Mutating a nanobody against a DUF2383 domain-containing protein

A tryptophan, lying beside a phenylalanine and a row of leucines, marks a mostly helical site on a DUF2383 domain-containing protein from Gammaproteobacteria. Charged and polar residues border this hydrophobic patch. All structures and outcomes here are computed, not measured. Numbering is sequential along each chain and follows no antibody scheme.

Target: MGILRSAQQVALQELHQLAQESVDHYRDSAEFVDDSTAAQLFKRIADQRASLVANVAQAIRETGDLPAAPDADRETGEQLLHRLHAWFTADQTQDVLQQRLQAEEDLATALAENASDASDPAFQALHDQFATQISGTVQTLKQAIKS

Starting nanobody: QVQLVESGGGLVQPGGSLRLSCAASGFSISSGGYVAVGWFRQAPGQGLEAVAAIYGSGGSTYYADSVKGRFTISRDNSKNTLYLQMNSLRAEDTAVYYCAALIIDRSSGGNLYEYWGQGTLVTVSS

Backbone model:
């Protein structure tokens, strides 16, 4: 069964990938920006999304499948991000906030495309939880962006 | 061996467009937390200026204030190539443009290395 996946298993793996990539992006953004308020916001969003990732991973295991392992070495990139930050002297915080807002809106679109033909209640509950987080995060990011 | 080879420079009129390419070899341009790639430029008589960079598997991008809204950095992972699309060019964009990479080499204990291309000249003139 681990070689061939059911439609339910494929849908859960896709949900897991979308959520995990989102966690990774917020953690990178938190390490990159100078503004401590924005960094703490990104860390909080990443932690919220990581809880969802854990729930999706558990649902995957309950189907008899294995979730993709996290990249154990992504934290070694901290020194690279510090050096990359040193390339630029201008404050990037507003640009990073705008990038995260756009990415969150793109994620909402990708999640809506992920919803087709999923009749599984466990998948639907996780999908709804994710959509709710995205909607709240969009509003939070909009409030953080100076107008 | 890590190599970065720029191309696409040339003479262009103000308001025009140009696309620079940087062919990378010896490493994967899209490696997660181990690679950042970007563009620098050096105008005559000036120091180096970072122009744009792209980092990580998610492709987070960063720009100098002087080019925001006009330049777009991108990469094609299947071709291992970095691009800089330059629109609405101005005379002050005249410079030699360099491709650069920051790489963490895990086989050497996690050392950070910085690599540079030879540069390609962009001239924006009437």
């Amino acid at each position: 069964m681990g070689i061939l996946r059911s439609a339910q298993q494929v849908a859960l793996q896709e949900l897991h990938q979308l959520a995990q990539e989102s966690v990774d992006h917020y953690r990178d953004s938190a390490e990159f920006v100078d503004d401590s308020t924005a960094a703490q916001l990104f860390k909080r969003i990443a932690d919220q999304r990581a809880s969802l990732v854990a729930n999706v991973a558990q649902a995957i295991r309950e189907t008899g499948d294995l979730p993709a392992a996290p990249d154990a070495d992504r934290e070694t990139g901290e020194q690279l991000l510090h050096r990359l930050h040193a390339w630029f002297t201008a404050d990037q915080t507003q640009d990073v906030l705008q990038q995260r807002l756009q990415a969150e809106e793109d994620l909402a679109t990708a999640l809506a495309e992920n919803a087709s033909d999923a009749s599984d209640p466990a998948f639907q509950a996780l999908h709804d939880q994710f959509a709710t987080q995205i909607s709240g995060t969009v509003q939070t990011l909009k409030q953080a962006i100076k107008s | 061996q890590v190599q970065l080879v720029e191309s696409g420079g040339g003479l262009v009129q103000p308001g025009g467009s140009l696309r620079l390419s940087c062919a990378a070899s010896g490493f994967s341009i899209s490696s997660g937390g181990y690679v950042a790639v970007g563009w620098f430029r050096q105008a005559p008589g000036q120091g180096l200026e970072a122009v744009a960079a792209i980092y990580g598997s998610g492709g987070s991008t960063y720009y100098a204030d002087s080019v925001k809204g006009r330049f777009t950095i991108s990469r094609d992972n299947s071709k291992n190539t970095l691009y800089l699309q330059m629109n609405s060019l101005r005379a002050e964009d005249t410079a030699v443009y360099y491709c650069a990479a920051l790489i963490i080499d895990r086989s050497s204990g996690g050392n950070l290395y910085e690599y540079w291309g030879q540069g390609t000249l962009v001239t924006v003139s009437s």

In the starting model, the binder's Phe40, Ala50 and Ala53 gather around target Trp87. Tyr55 and Tyr62 in CDR2 both reach target Leu84, while Leu102, Ile104 and Leu112 in CDR3 cover target Leu80. Binder Lys68, Arg106 and Glu114 form salt bridges with target Asp95, Asp73 and Arg83, respectively. Each candidate is made from the running best, and its mutations carry forward only if it improves on that design.

The first candidate, V35A with Y62G and L112Y, gives a large predicted loss in affinity. Binder Tyr62 had rested against target Phe32, Leu84 and Phe88, and Leu112 against target Leu80 and Arg83, while Val35 was marginal. No reliable pose emerges, but glycine at 62 plausibly leaves hydrophobic surface uncovered.

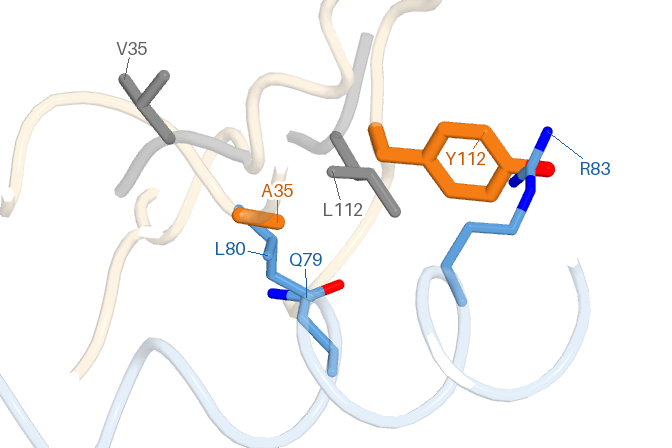
L112Y and V35A are laid onto the earlier pose near target Gln79, Leu80 and Arg83, with old side chains gray, new ones orange and target residues blue. These views use one predicted model apiece and draw its polar contacts as dashes; some don't hold up in repeat predictions, and the text doesn't count them.

With S57Y, I104T and Y113E in place, predicted binding falls. Of the replaced residues, only Ile104 had steady contacts, with target Thr76 and Leu80. The new pose is uncertain, though a smaller, polar threonine may cover that surface less well.

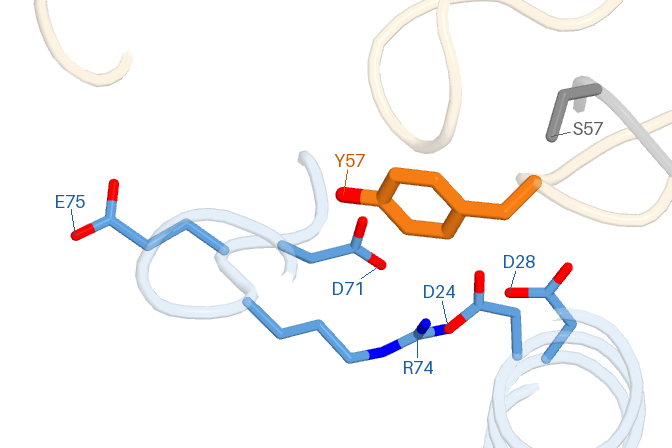
S57Y is shown with target Asp24, Asp28, Asp71 and Arg74.

The combination of G33N, Y34R and Y113F is predicted to strengthen binding, and it becomes the running best. Where glycine only grazed the target, binder Asn33 hydrogen-bonds to the backbone of target Asp73. Arg34 replaces tyrosine's hydrogen bond to that aspartate with a salt bridge. Position 113 has no steady contact in either form, so the CDR1 pair is the likelier source of the gain.

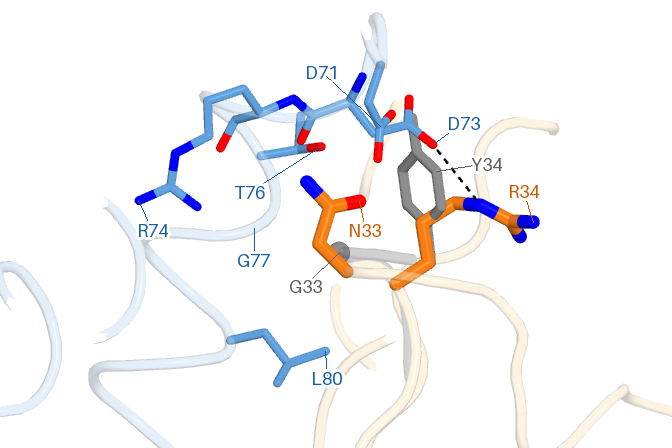
Y34R and G33N are shown with target Asp71, Asp73 and Gly77.

What Y55L, S57N and S60L do to modelled binding is reduce it. Binder Leu55 keeps target Asp28 and Leu81 but gives up the tyrosine's reach to Leu80 and Leu84. Binder Asn57 gains a hydrogen bond to target Asp28, and Leu60 meets target Asp28, Phe32 and Val96. Elsewhere, hydrogen bonds form to target Gln99 and Arg100, while that to Gln92 disappears. These mixed changes do not explain the decline.

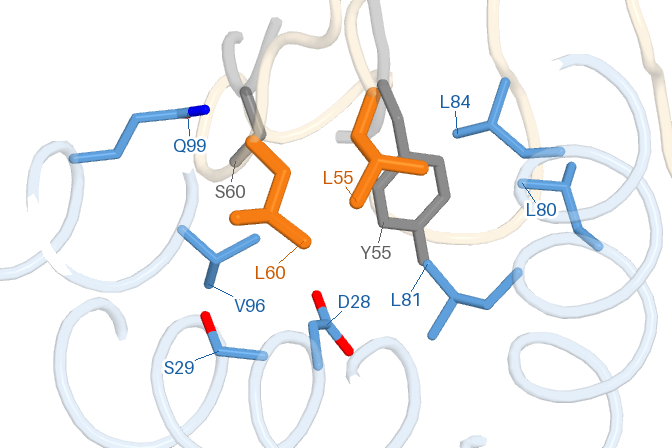
Y55L and S60L are shown with target Asp28, Leu81, Leu84 and Val96.

For N33Y, A53Y and L102D, the prediction is a large loss in affinity, with no dependable pose. Binder Leu102 had lain against target Leu80, Arg83, Leu84 and Trp87, where burying an aspartate is probably costly. Tyrosine at 53 may also crowd target Trp87 and Phe88, and tyrosine at 33 removes the hydrogen-bonding amide.

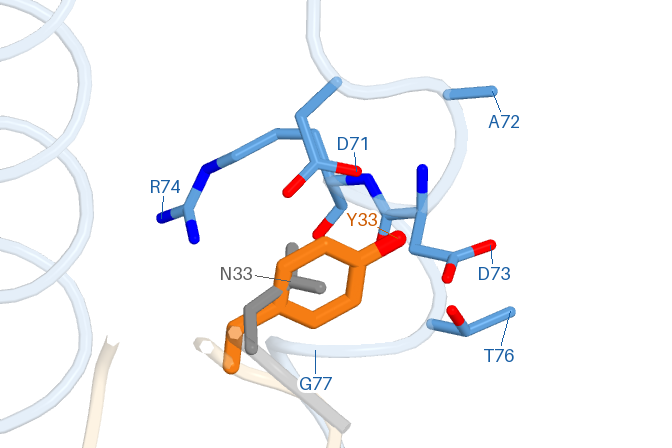
N33Y is laid onto the earlier pose near target Asp73, Arg74 and Gly77.

With N33G, Y55F and L112I in place, computed binding falls sharply. Binder Phe55 and Ile112 retain their predecessors' contacts, whereas Gly33 loses the hydrogen bond to the backbone of target Asp73. That is the most visible cost, although it is not tested alone.

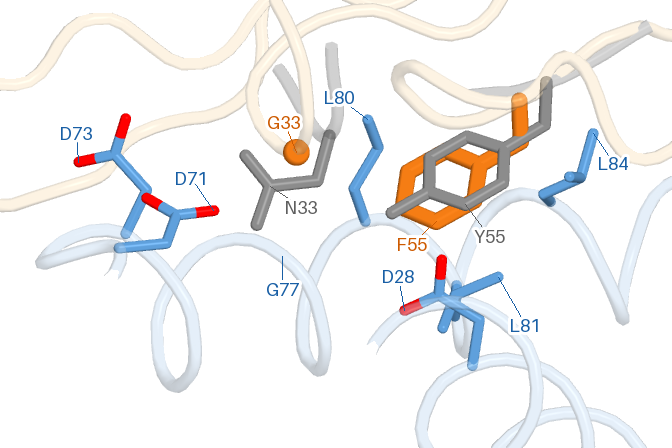
Y55F and N33G are shown with target Asp28, Asp73, Gly77 and Leu80.

Together, Y55L, S60L and Y62L are predicted to strengthen binding, and all carry forward. Binder Leu55 again covers less than tyrosine, and Leu60 adds nonpolar contact with target Phe32 and Val96. Leu62 keeps target Phe32, Leu84 and Phe88 and adds Gln92. Binder Asn33 now hydrogen-bonds to target Asp28, and the Gly59 backbone to target Arg100. The earlier candidate with Y55L and S60L carried S57N instead of Y62L, which suggests, without isolating it, that leucine suits position 62.

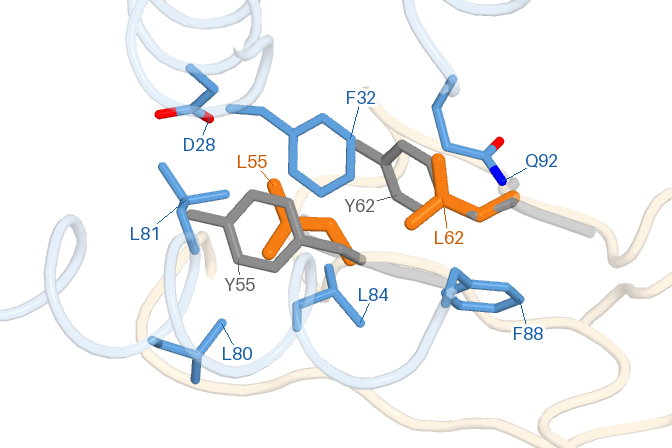
Y62L and Y55L are shown with target Asp28, Phe32, Leu84, Phe88 and Gln92.

The expected effect of L62R, L102T and I104L is to reduce binding greatly. The nanobody cannot be placed with confidence. Binder Leu62 and Leu102 both lay against target Leu84 and its aromatic neighbours, a surface probably ill suited to charged or polar replacements.

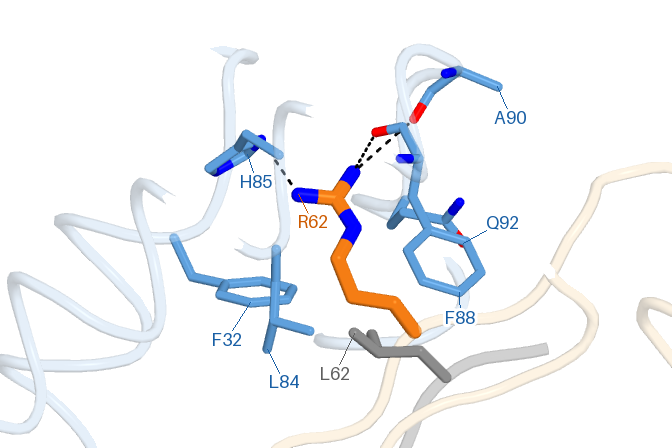
L62R is shown with target Phe32, Leu84, Phe88 and Gln92.

The candidate with V37I, I104L and L112F shows a predicted loss in affinity. Binder residue 104 shifts from target Leu80 to Thr76, Phe112 loses target Arg83, and Leu102 loses target Leu84. Position 37 is peripheral either way. Hydrophobic character is conserved, so shape appears to matter in CDR3.

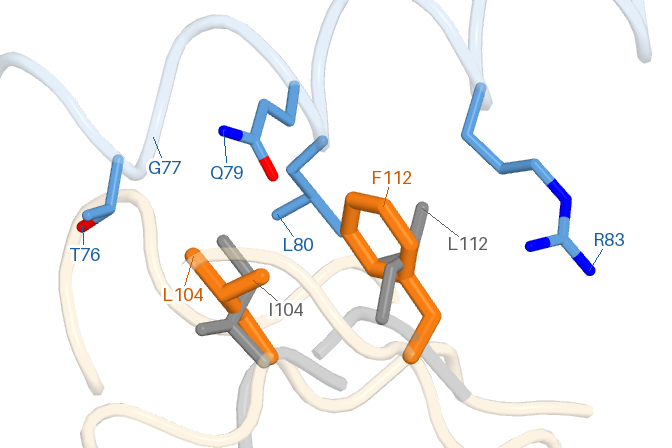
L112F and I104L are shown with target Thr76, Leu80 and Arg83.

With the reversions N33G, R34Y and L60S in place, modelled binding drops steeply. The binder loses its hydrogen bond to target Asp28, the salt bridge from position 34 to target Asp73, and the leucine against target Phe32 and Val96. This supports the value of the replaced residues as a group.

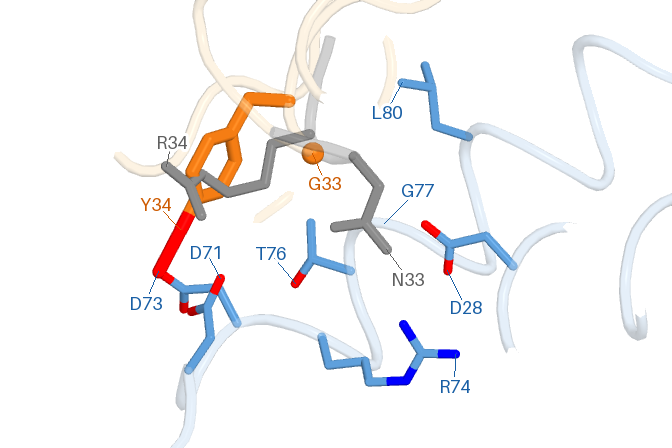
R34Y and N33G are shown with target Asp28, Asp73 and Gly77.

A36V, S57H and I103W are jointly predicted to weaken binding. Binder Val36 adds target Leu80 to its contact with Leu84, while His57 and Trp103 stay at the fringe. Binder Asn33, Ala53 and Leu102 lose their holds on target Asp28, Trp87 and Leu84, respectively, so the added bulk may disturb the surrounding fit.

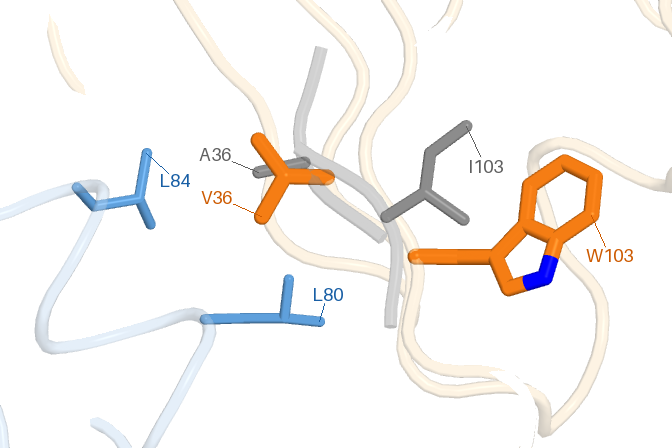
A36V and I103W are shown with target Leu80 and Leu84.

Relative to the running best, R34Y, S57R and L62Y greatly reduce computed binding. Binder Tyr34 trades the salt bridge with target Asp73 for a hydrogen bond to Asp71. Arg57 pairs with target Asp24, Asp28 and Asp71 but sits near the like charge of target Arg74. Tyr62 touches the same residues as leucine did. The new salt bridges apparently fail to offset the other changes, which include lost hydrogen bonds to target Asp28 and Arg100.

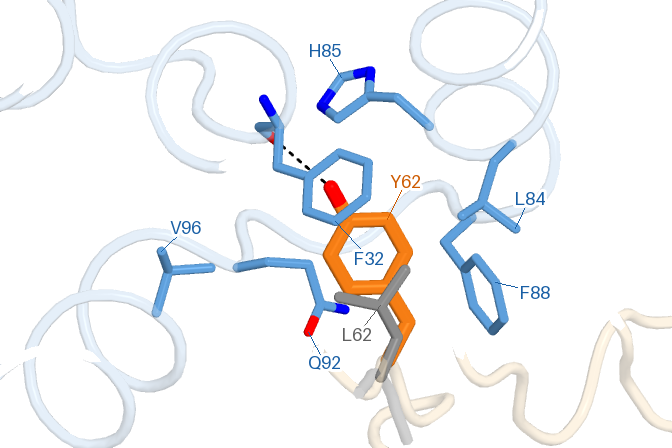
L62Y is shown with target Phe32, Leu84, Phe88 and Gln92.

For L55F, S57M and L62D, a large loss in affinity is expected. No trustworthy pose is available to explain it, but aspartate at 62 would bring a charge to target Phe32, Leu84 and Phe88, which offer it no polar side chain as a partner.

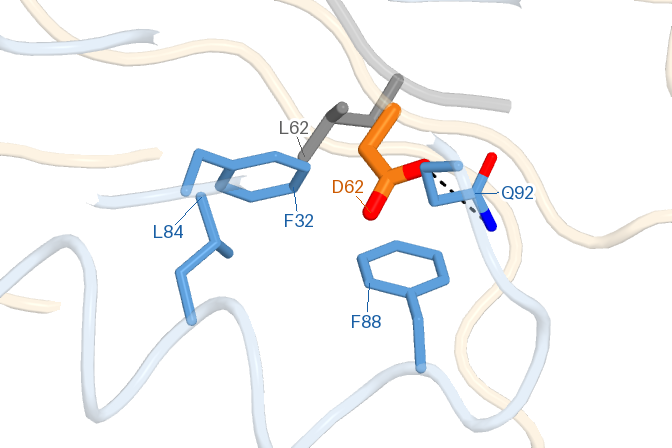
L62D is shown with target Phe32, Leu84, Phe88 and Gln92.

With S31G, G32S and S57N in place, predicted binding rises, and this candidate becomes the running best. Where serine only brushed the target, binder Asn57 makes a backbone hydrogen bond to target His25 and also hydrogen-bonds to Asp28. Positions 31 and 32 make no steady contact but may reshape CDR1, since binder Asn33 and Arg34 now bond to the backbones of target Arg74 and Asp73, respectively. The salt bridges to target Asp73 are lost, and Arg34 pairs with target Asp71. S57N also appeared in a rejected candidate, so any benefit may depend on its neighbours.

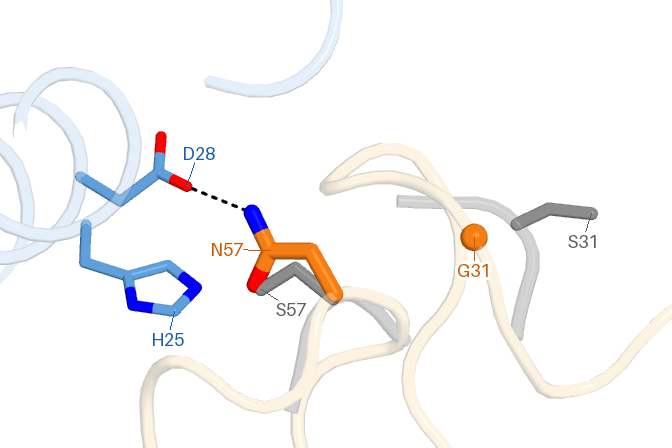
S57N and S31G are shown with target His25 and Asp28.

N33E, R34T and L102R are predicted to weaken binding severely, leaving the pose unresolved. Glutamate at 33 may repel target Asp28, threonine at 34 cannot form the salt bridge to target Asp71, and arginine at 102 would put a charge on the hydrophobic patch beside target Arg83.

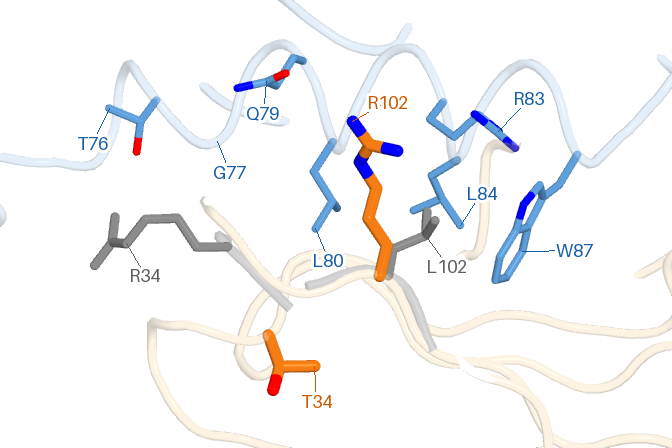
L102R and R34T are laid onto the earlier pose near target Leu80, Arg83, Leu84 and Trp87.

The modelled effect of N33R, R34K and R106H is to reduce binding. Binder Arg33 forms a salt bridge with target Asp28 but approaches the positive charge of target Arg74 and loses the bond to its backbone. Lys34 touches target Asp73 without arginine's salt bridge or hydrogen bond. Binder His106 meets target Thr76, while Ile104 loses target Gly77 and Gln79. Positive charge alone seems insufficient at this acidic edge.

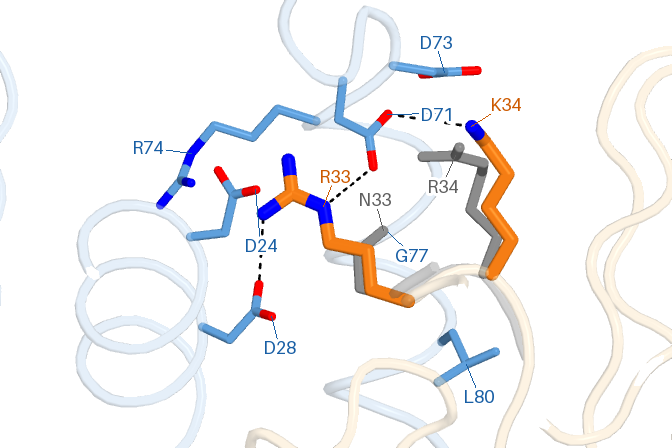
N33R and R34K are shown with target Asp28, Asp71, Asp73 and Arg74.

The best design overall carries S31G, G32S, G33N, Y34R, Y55L, S57N, S60L, Y62L and Y113F. Its interface is confidently modelled, and its predicted binding is far better than that of the starting nanobody.

Final nanobody: QVQLVESGGGLVQPGGSLRLSCAASGFSISGSNRVAVGWFRQAPGQGLEAVAAILGNGGLTLYADSVKGRFTISRDNSKNTLYLQMNSLRAEDTAVYYCAALIIDRSSGGNLFEYWGQGTLVTVSS

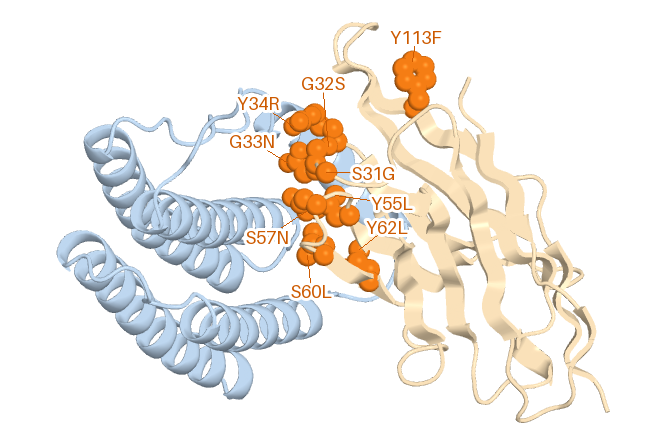
The final complex is shown with the target pale blue, the binder pale orange and side chains that differ from the start as orange spheres.

The predictions favor a binder that covers the target's hydrophobic patch with aliphatic side chains: leucines at 55, 60 and 62 in CDR2, and Leu102, Ile104 and Leu112 in CDR3. Small residues at 36, 50 and 53, along with binder Phe40, accommodate target Leu84, Trp87 and Phe88. At the acidic edge, they favor neutral amides at 33 and 57 facing target Asp28, and arginine at 34 facing target Asp71 and Asp73. Binder Lys68 and Glu114 keep their salt bridges but are never varied.

Because the mutations come in groups, each positional preference is an inference. On that basis, the predictions argue against glycine or charge at 62, polar or charged residues at 102, extra bulk at 36 and 53, reshaped side chains at 104 and 112, and arginine close to target Arg74.